Engineer: Which surface does this antibody Fv cover on the septation protein SpoVG, from an unclassified Elusimicrobiota organism? Both partners are numbered sequentially along each chain, so the antibody positions follow no standard scheme.

Target: MEITEVRITPRPEEKLKAYVDITLDSCFVVHNIRIVKLEKGLRVFMPARKKEDGTYKEIAHPITSDFRKRLEEKILAAYETKSKEIA

Starting design: VH: EVQLLESGGGLVQPGGSLRLSCAASGFSISDDTMGWVRQAPGKGLEWVSSIDVITDSTYYADSVKGRFTISRDNSKNTLYLQMNSLRAEDTAVYYCAKIEGLRGSSAFDYWGQGTLVTVSS VL: DIQMTQSPSSLSASVGDRVTITCRASQYIDKYLNWYQQKPGKAPKLLIYSASNLQSGVPSRFSGSGSGTDFTLTISSLQPEDFATYYCQQDYDGPFTFGQGTKVEIK

Folding the sequences together gives this model.
């Protein structure tokens, strides 16, 4: 499965740094991925529904750790590139 | 290492108030969803309240809604539970817990040792 | 709310025995099931997350299996330190709910 596009929409907020859209195999899009800045670094949150206990249930997500790592690395690399373009 | 240390429990009359504290170390309390889980004597576990990692929105079990307030002070790395209008059925050990939120699981991966709240006339 | 039913409520076993505890959800919860161990007078400790993933630092004699509605915690060779109450908990949909617990006693 190929990640064929990553689109970064930056946000000027303290924690929420960007929304992300990805395209898989040029035929399937995933919206509302978020990049969040924590004290321990930047983290990628998959699209999710908020539950009644305040935690998130992912509605679209990698099911293997290898693909999740590869996806998150590609998203964060694209974010770094986008941030340099705007600076 | 992650550590959570609760305090502020005690004996209180029905209708009374208590404030529980949970001092965290080994991680920043602002980096995770945090929650309170209670256990009545001889009974199982019941989720009480959570505070969201991203927005700081607060959530409550129906049994405590309107009476309890969760909050955190990031500068002190401390989570709080303000408990008002206490009832006998609130008698329990109250645990502070860290909630894993980065891997599609919402498990309580670290717990404090608990603090006992007894509501009795 | 999603009800979690554990069985048995208690059991006694000898050191070295294989112990199996079951947890049934009142509806489909996929793999969104966690297991905890609680020793007397102590806080719960996470053992298994997402049905089958062993938490860091947990001995390999613990394992979890199942998906959908029926889940199993297995201790392959019971040790004296495994005397405890075990809880399942779903995180499929809110609010969080826990099973009533299974007490494991060592003969």
């Amino acid at each position: 499965m190929e990640i064929t596009e990553v689109r970064i929409t930056p946000r000027p907020e303290e924690k929420l740094k960007a929304y992300v859209d990805i395209t898989l195999d040029s035929c399937f899009v995933v919206h509302n991925i978020r990049i969040v800045k924590l004290e321990k670094g930047l983290r990628v949150f998959m699209p999710a529904r908020k539950k009644e206990d305040g935690t998130y249930k992912e509605i679209a997500h990698p099911i293997t750790s290898d693909f999740r790592k590869r996806l998150e690395e590609k998203i964060l690399a694209a974010y770094e590139t986008k941030s340099k373009e705007i600076a | 290492e992650v550590q959570l240390l609760e305090s502020g429990g005690g004996l209180v009359q029905p209708g009374g108030s208590l404030r529980l504290s949970c001092a965290a170390s080994g991680f920043s309390i602002s980096d995770d969803t945090m929650g309170w889980v209670r256990q009545a004597p001889g009974k199982g576990l019941e989720w009480v309240s959570s505070i969201d990692v991203i927005t700081d929105s607060t959530y409550y079990a129906d049994s405590v809604k309107g009476r309890f307030t969760i909050s955190r002070d990031n500068s002190k790395n401390t989570l709080y539970l303000q408990m008002n209008s206490l009832r006998a059925e609130d008698t329990a050990v109250y645990y502070c817990a860290k909630i894993e939120g980065l891997r599609g699981s919402s498990a309580f991966d670290y717990w404090g040792q608990g603090t006992l709240v007894t509501v009795s006339s | 709310d999603i009800q979690m039913t554990q069985s048995p409520s208690s059991l006694s076993a000898s050191v070295g025995d294989r112990v199996t505890i079951t947890c049934r959800a009142s509806q489909y919860i996929d793999k969104y099931l966690n297991w905890y161990q609680q020793k007397p007078g102590k806080a719960p400790k996470l053992l298994i997350y997402s049905a089958s993933n062993l938490q860091s630092g947990v001995p390999s004699r613990f394992s979890g299996s199942g998906s959908g509605t029926d889940f199993t915690l297995t201790i392959s060779s019971l040790q004296p330190e495994d005397f405890a109450t075990y809880y399942c908990q779903q995180d499929y949909d809110g609010p969080f709910t826990f099973g009533q617990g299974t007490k494991v006693e060592i003969k």

Analyst: It covers several strands and their loops. One stretch, target Arg49 to Lys57, turns at the acidic Glu52 and Asp53 and meets both VH and VL. Beside it, target Val36, Phe45 and Tyr56 form a hydrophobic patch under CDR-H2, while CDR-H1 reaches Lys15 and the Leu38 to Lys40 loop. All structures and outcomes here are computed, and none is measured.

Engineer: The first step is VH p.Ile29Val + VH p.Ser106Asn, in CDR-H1 and CDR-H3. What happens?

Analyst: Predicted affinity decreases. VH position 29 has no stable contact with either side chain. VH Asn106 still rests against target Thr55, but trades serine's hydrogen bond to it for one to the Tyr56 backbone. That may be a poor trade, though the smaller valine could also unsettle its loop.

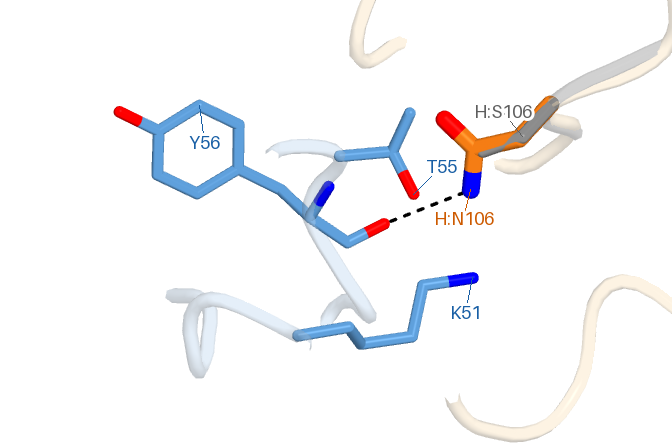
VH p.Ser106Asn near target Thr55 and Tyr56, with the old side chain gray, the new one orange and target residues blue. Here and below, any dashes link polar atoms that lie close in one sampled model; the description keeps to bonds found in a majority of the models.

Engineer: What about VL p.Tyr92Leu + VL p.Phe96Arg, both in CDR-L3?

Analyst: This is expected to be a weaker binder. VL Leu92 touches target Lys57 but cannot hydrogen-bond to it as tyrosine does. VL Arg96 replaces phenylalanine's packing with a salt bridge to target Asp53 and a hydrogen bond to Thr55, yet brings positive charge close to Lys51. CDR-H2 also loses contacts with target Lys50.

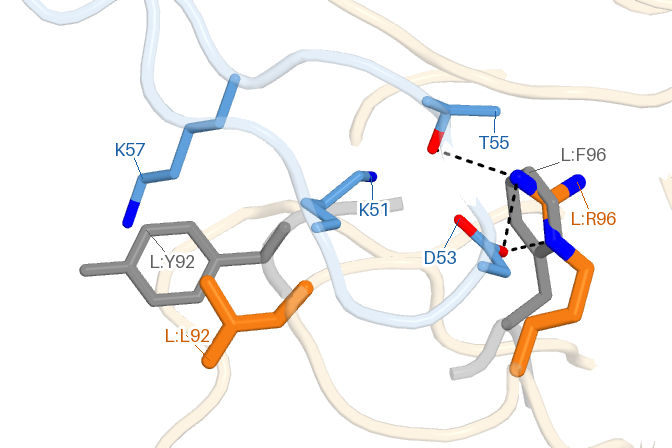
VL p.Tyr92Leu + VL p.Phe96Arg beside target Lys51, Asp53, Thr55 and Lys57.

Engineer: And VH p.Ser106Gln + VL p.Pro95Asn?

Analyst: The modelled interaction gets much weaker, with no reliable placement of the antibody. Glutamine may be too long where VH Ser106 meets target Thr55. VL Pro95 only grazes target Glu52 and Asp53, but its rigidity may shape CDR-L3.

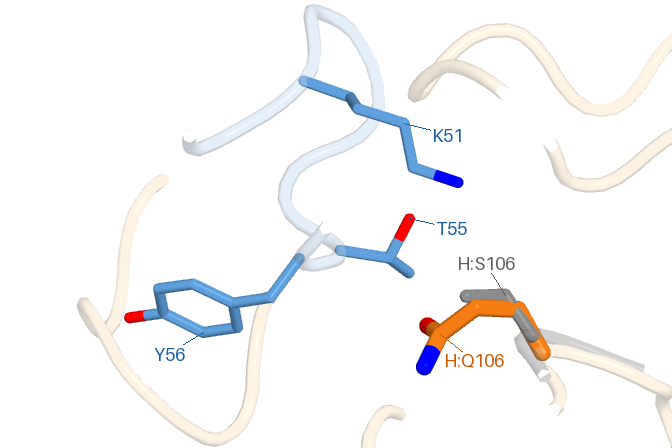
VH p.Ser106Gln, laid onto the earlier design's pose, near target Lys51, Thr55 and Tyr56.

Engineer: How does VH p.Ser28Thr + VH p.Asp31Glu fare in CDR-H1?

Analyst: It is predicted to be strongly deleterious, and the binding mode becomes uncertain. In the running best, VH Ser28 lies against target Glu39, while VH Asp31 nestles into the Leu38 to Lys40 loop and hydrogen-bonds to its backbone. Backbone bonds need precise reach, so an extra methylene could spoil them.

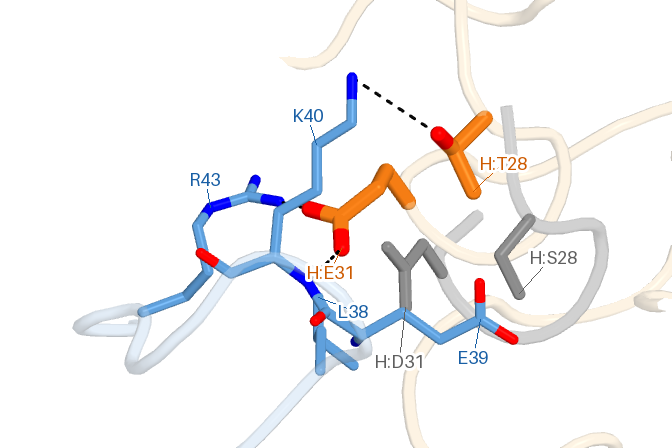
VH p.Ser28Thr + VH p.Asp31Glu beside target Leu38, Glu39 and Lys40.

Engineer: In CDR-H2, what comes of VH p.Val53Asp + VH p.Ser57Trp?

Analyst: Predicted affinity decreases sharply, and no dependable complex emerges. VH Val53 normally leans on target Phe45, a poor neighbour for a carboxylate. VH Ser57 just brushes target Lys50, where tryptophan may lack room. Either could be responsible.

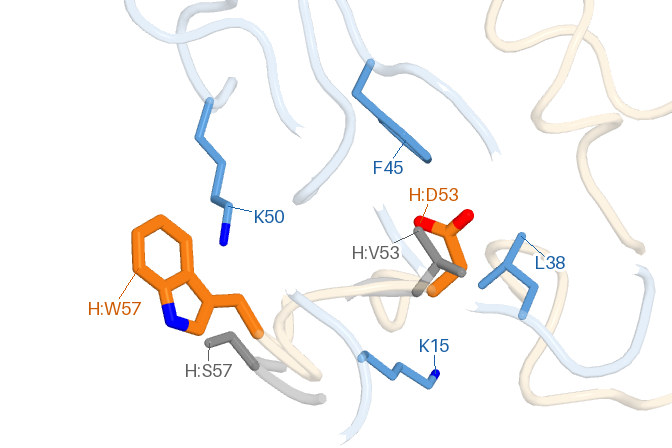
VH p.Val53Asp + VH p.Ser57Trp, laid onto the earlier design's pose, near target Lys15, Phe45 and Lys50.

Engineer: Next is VH p.Thr55Ile + VH p.Gly101Leu.

Analyst: The modelled interaction gets weaker. Isoleucine lacks the hydroxyl that links VH Thr55 to target Lys50, and VH Asp52 and Ile54 lose their packing against target Tyr56. In CDR-H3, VH Leu101 finds no lasting contact to compensate.

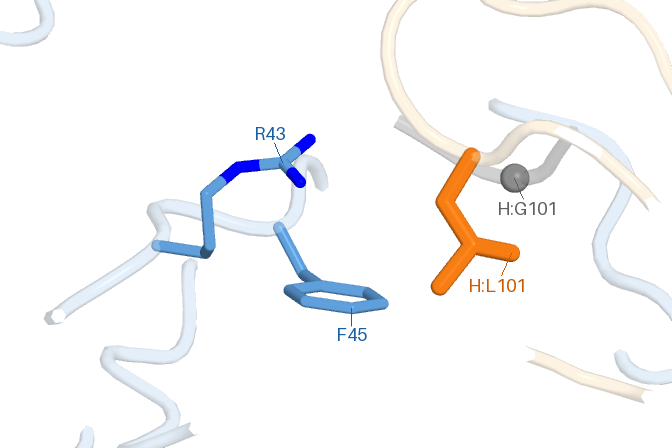
VH p.Gly101Leu near target Arg43 and Phe45.

Engineer: What does VH p.Ser28Thr + VH p.Gly101Asn do?

Analyst: It is predicted to be neutral, so the running best stays. VH Thr28 meets target Glu39 as serine does, and VH Asn101 adds a hydrogen bond to the target Tyr56 backbone without evident benefit. Threonine being tolerated here points toward VH Glu31 as the earlier problem.

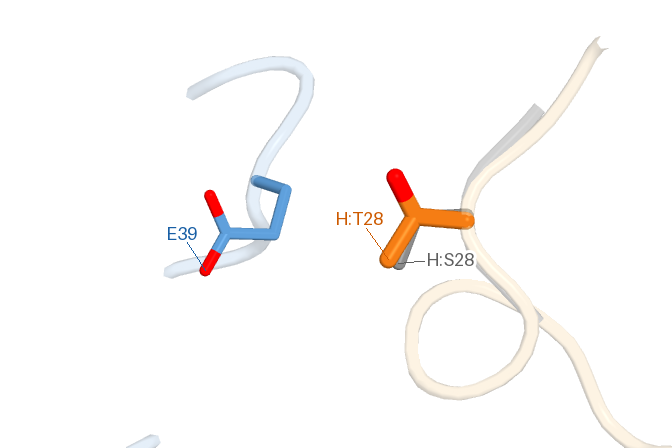
VH p.Ser28Thr beside target Glu39.

Engineer: And VH p.Ile54Leu + VH p.Leu102Val?

Analyst: Predicted affinity is about unchanged. VH Leu54 covers target Val36, Phe45 and Tyr56 just as isoleucine does, which suits a similarly sized hydrophobe. In CDR-H3, the shorter VH Val102 gives up contact with target Arg43 and Phe45, suggesting that this packing is dispensable.

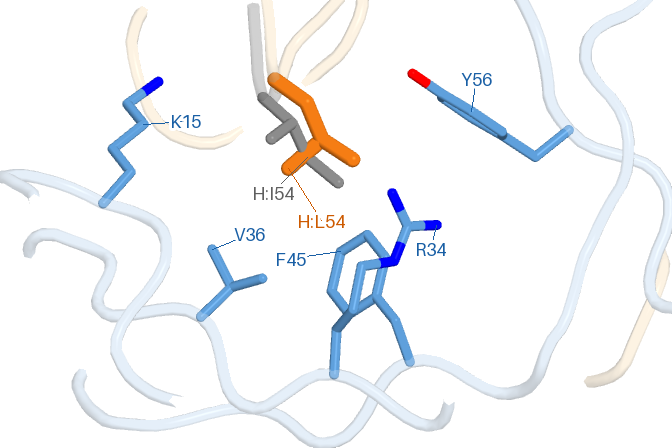
VH p.Ile54Leu among target Val36, Phe45 and Tyr56.

Engineer: How about VH p.Thr33Asn + VL p.Tyr92Trp?

Analyst: A weaker binder is expected. In CDR-H1, VH Thr33 hardly reaches target Thr55, whereas asparagine hydrogen-bonds to the Gly54 backbone. VL Trp92 keeps the packing on target Lys57 but loses the hydrogen bond, so an aromatic ring alone may not be enough.

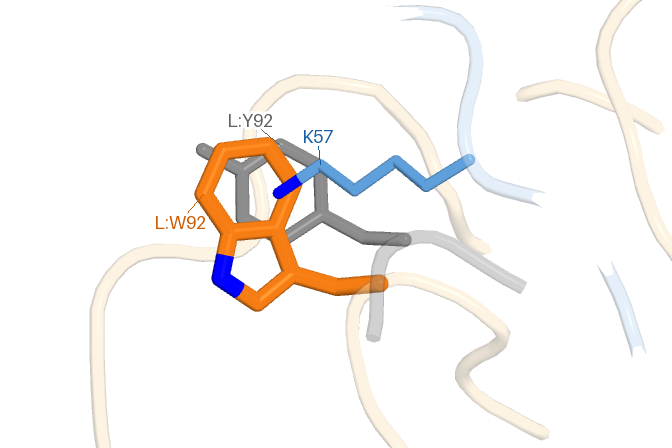
VL p.Tyr92Trp beside target Lys57.

Engineer: What follows from VH p.Ser50Ala + VL p.Asp93Met?

Analyst: Predicted affinity decreases greatly, leaving the antibody's position in doubt. The changes remove two polar links: the VH Ser50 hydroxyl to the target Asp53 backbone, and the VL Asp93 salt bridge to target Arg49. Their separate costs are unknown.

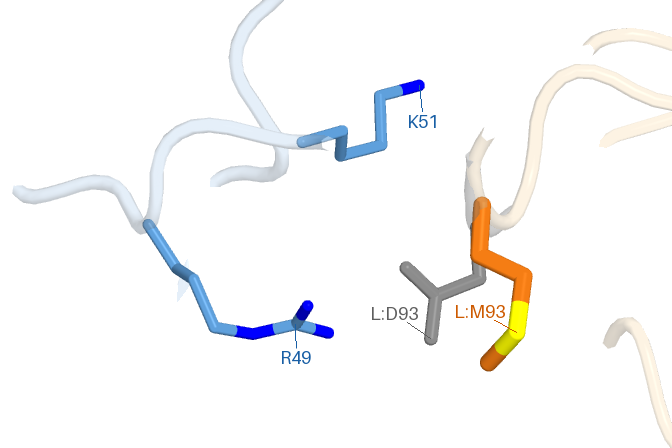
VL p.Asp93Met, laid onto the earlier design's pose, near target Arg49 and Lys51.

Engineer: Take VH p.Ile54Tyr + VL p.Pro95Lys.

Analyst: The pair is predicted to be highly deleterious, and no trustworthy pose results. Tyrosine may overfill the hydrophobic patch that VH Ile54 occupies. VL Pro95 is also replaced again, so a disturbed CDR-L3 is equally plausible.

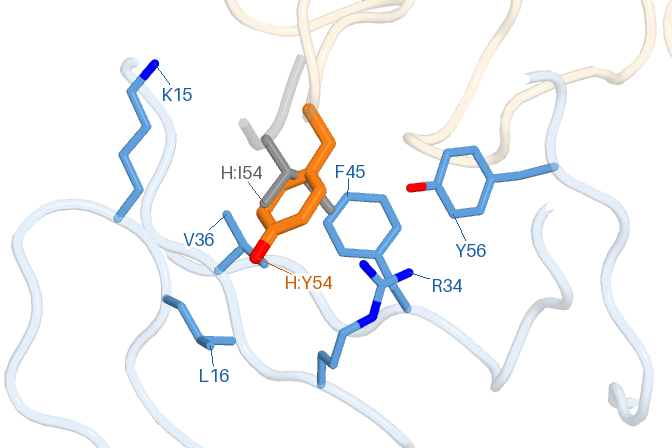
VH p.Ile54Tyr among target Arg34, Val36, Phe45 and Tyr56.

Engineer: What is the call on VH p.Asp52His + VL p.Tyr92Asp?

Analyst: The modelled interaction gets weaker. VH His52 still touches target Tyr56, but loses aspartate's hydrogen bond to it and the salt bridge to Lys50. Neighbouring VH Ile54 and Thr55 shed contacts too. VL Asp92 swaps tyrosine's packing and hydrogen bond for a salt bridge with target Lys57, which does not rescue the pair.

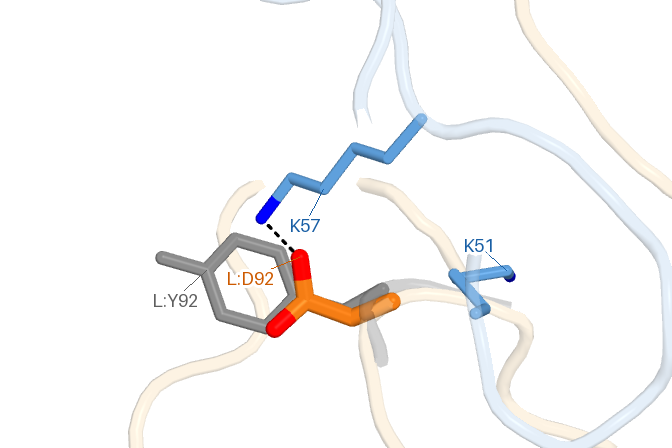
VL p.Tyr92Asp near target Lys51 and Lys57.

Engineer: And VH p.Asp32Tyr + VH p.Asp52Glu?

Analyst: Predicted affinity increases, making this the running best. VH Glu52 keeps the salt bridge to target Lys50 and the hydrogen bond to Tyr56, and now also packs against Lys50 and Gly54. VH Tyr32 hydrogen-bonds to target Lys40 in place of a salt bridge. VH Thr55 and Tyr59 lose their hydrogen bonds to Lys50, but the longer acid's closer fit may outweigh that.

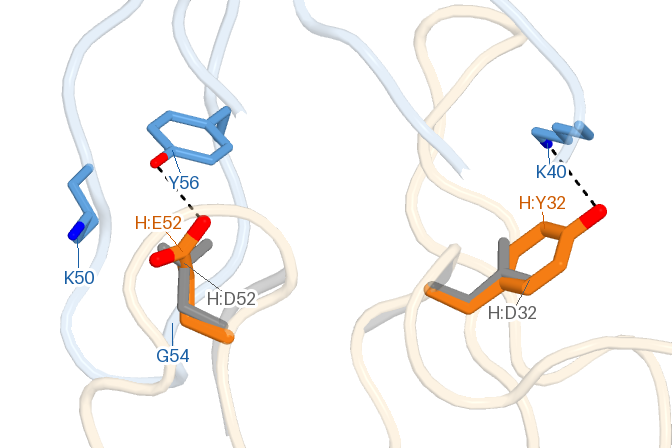
VH p.Asp32Tyr + VH p.Asp52Glu with target Lys40, Lys50, Gly54 and Tyr56.

Engineer: On that background, what does VH p.Tyr32Ile + VH p.Ile54Thr give?

Analyst: It is expected to be a far weaker binder, with no convincing docked arrangement. Isoleucine at VH 32 offers target Lys40 no polar partner, and threonine at VH 54 offers the hydrophobic patch less nonpolar surface. Both could contribute.

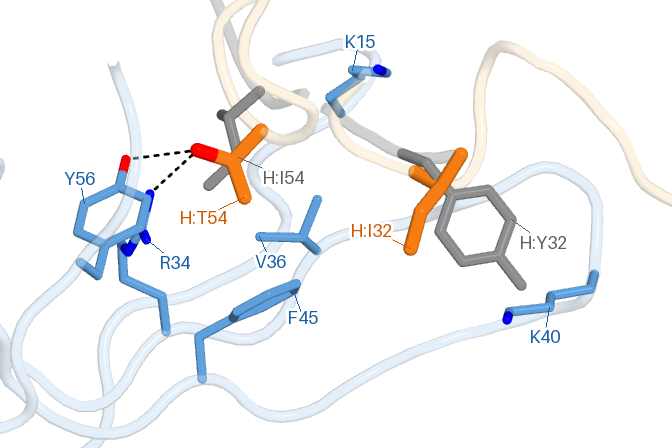
VH p.Tyr32Ile + VH p.Ile54Thr near target Val36, Lys40, Phe45 and Tyr56.

Engineer: Then VH p.Ile54Ser + VH p.Gly104Asn?

Analyst: Predicted affinity decreases steeply. VH Ser54 hydrogen-bonds to target Arg34 and Tyr56 and still touches Val36, but no longer packs against Phe45 or Tyr56. Polar bonds seem a poor substitute for covering this patch. VH Asn104 only skims target Glu58 and His61, though losing glycine might strain CDR-H3.

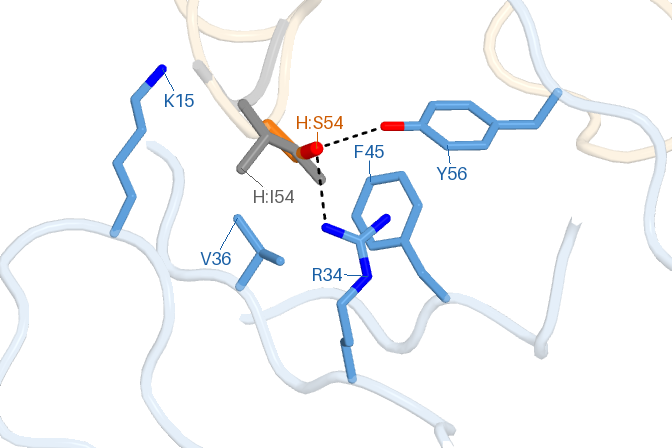
VH p.Ile54Ser among target Arg34, Val36, Phe45 and Tyr56.

Engineer: How does VH p.Ser57Arg + VL p.Tyr32Phe compare?

Analyst: The modelled interaction gets substantially weaker. VH Arg57 puts positive charge beside target Lys50, and may crowd it as tryptophan could. In CDR-L1, VL Phe32 settles against target Lys57, where tyrosine only grazed Glu58 and His61. VL Phe96 also loses its backbone hydrogen bond to target Asp53.

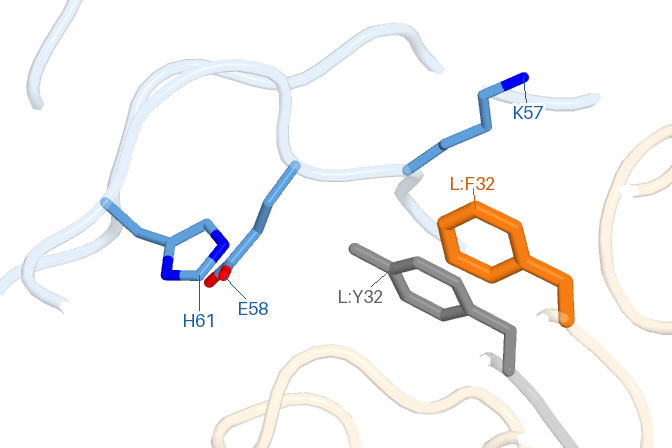
VL p.Tyr32Phe near target Lys57, Glu58 and His61.

Engineer: What about VH p.Tyr59His + VL p.Phe96Asn?

Analyst: This is predicted to be beneficial and becomes the running best. VH His59 keeps tyrosine's packing along target Glu52 to Gly54 and adds a hydrogen bond to the Glu52 backbone. VL Asn96 gives up phenylalanine's packing but hydrogen-bonds to target Asp53. VH Thr55 and Ser57 both gain hydrogen bonds to target Lys50. Smaller side chains may let the target's turn seat better.

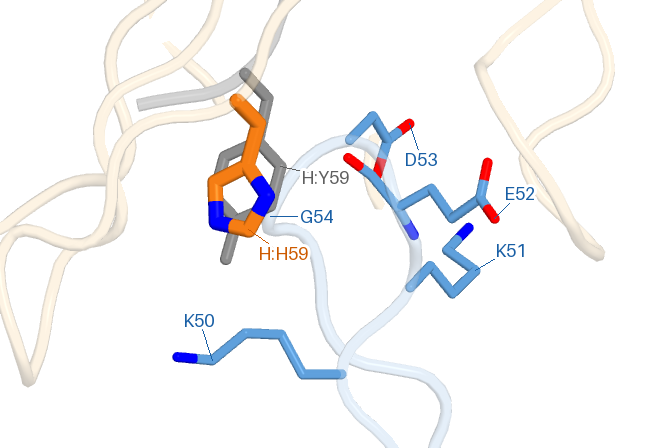
VH p.Tyr59His beside the target stretch from Lys50 to Gly54.

Engineer: And VH p.Gly101Thr + VL p.Asn96Met?

Analyst: Predicted affinity increases, and both changes join the running best. VL Met96 packs against target Asp53 and holds it through a backbone hydrogen bond, perhaps because a flexible, uncharged chain fits the turn well. VH Thr101 makes no persistent contact and VH Leu102 leaves target Phe45, so the contacts do not explain any contribution from CDR-H3.

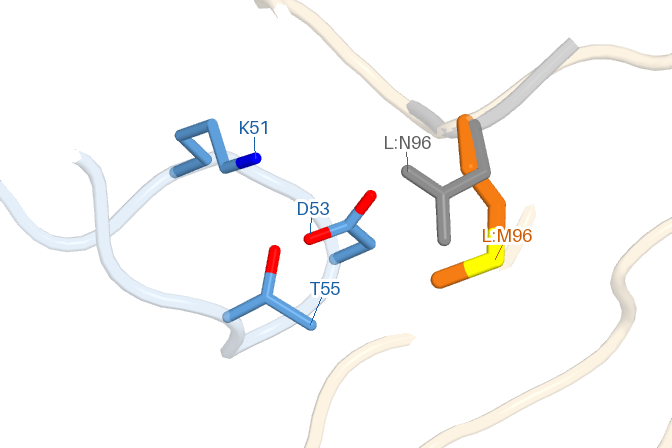
VL p.Asn96Met near target Lys51, Asp53 and Thr55.

Engineer: Which design is best overall?

Analyst: The one carrying VH p.Asp32Tyr + VH p.Asp52Glu + VH p.Tyr59His + VH p.Gly101Thr + VL p.Phe96Met. It is expected to be a much stronger binder than the starting design, and its interface is modelled with confidence.

Final design: VH: EVQLLESGGGLVQPGGSLRLSCAASGFSISDYTMGWVRQAPGKGLEWVSSIEVITDSTHYADSVKGRFTISRDNSKNTLYLQMNSLRAEDTAVYYCAKIETLRGSSAFDYWGQGTLVTVSS VL: DIQMTQSPSSLSASVGDRVTITCRASQYIDKYLNWYQQKPGKAPKLLIYSASNLQSGVPSRFSGSGSGTDFTLTISSLQPEDFATYYCQQDYDGPMTFGQGTKVEIK

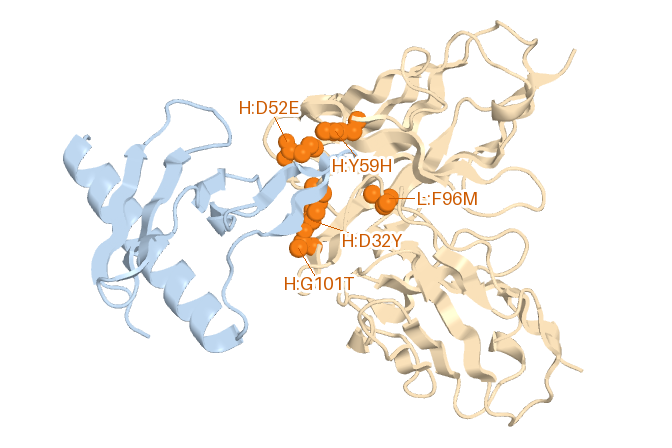
The whole final complex, with the target pale blue, the binder pale orange and side chains that differ from the start as orange spheres.

Engineer: So what does this target want from a binder?

Analyst: The changes all come in pairs, so each preference is an inference. The predictions favor surrounding target Lys50 with an acid at VH 52, preferably glutamate, and small hydroxyl side chains at VH 55 and 57. Around the target's Glu52 to Gly54 turn, they favor VH Ser50, VH His59 and an uncharged VL 96, best of all methionine. The Val36, Phe45 and Tyr56 patch suits isoleucine or leucine at VH 54, with VH Val53 alongside.

At the edges, they favor VH Asp31 on the target's Glu39 and Lys40 backbone, VH Tyr32 at Lys40, VH Ser106 at Thr55, VL Tyr92 at Lys57 and VL Asp93 at Arg49. They disfavor positive charge beside target Lys50 or Lys51, bulk at VH 57, polar or oversized residues on the hydrophobic patch, and replacing VL Pro95.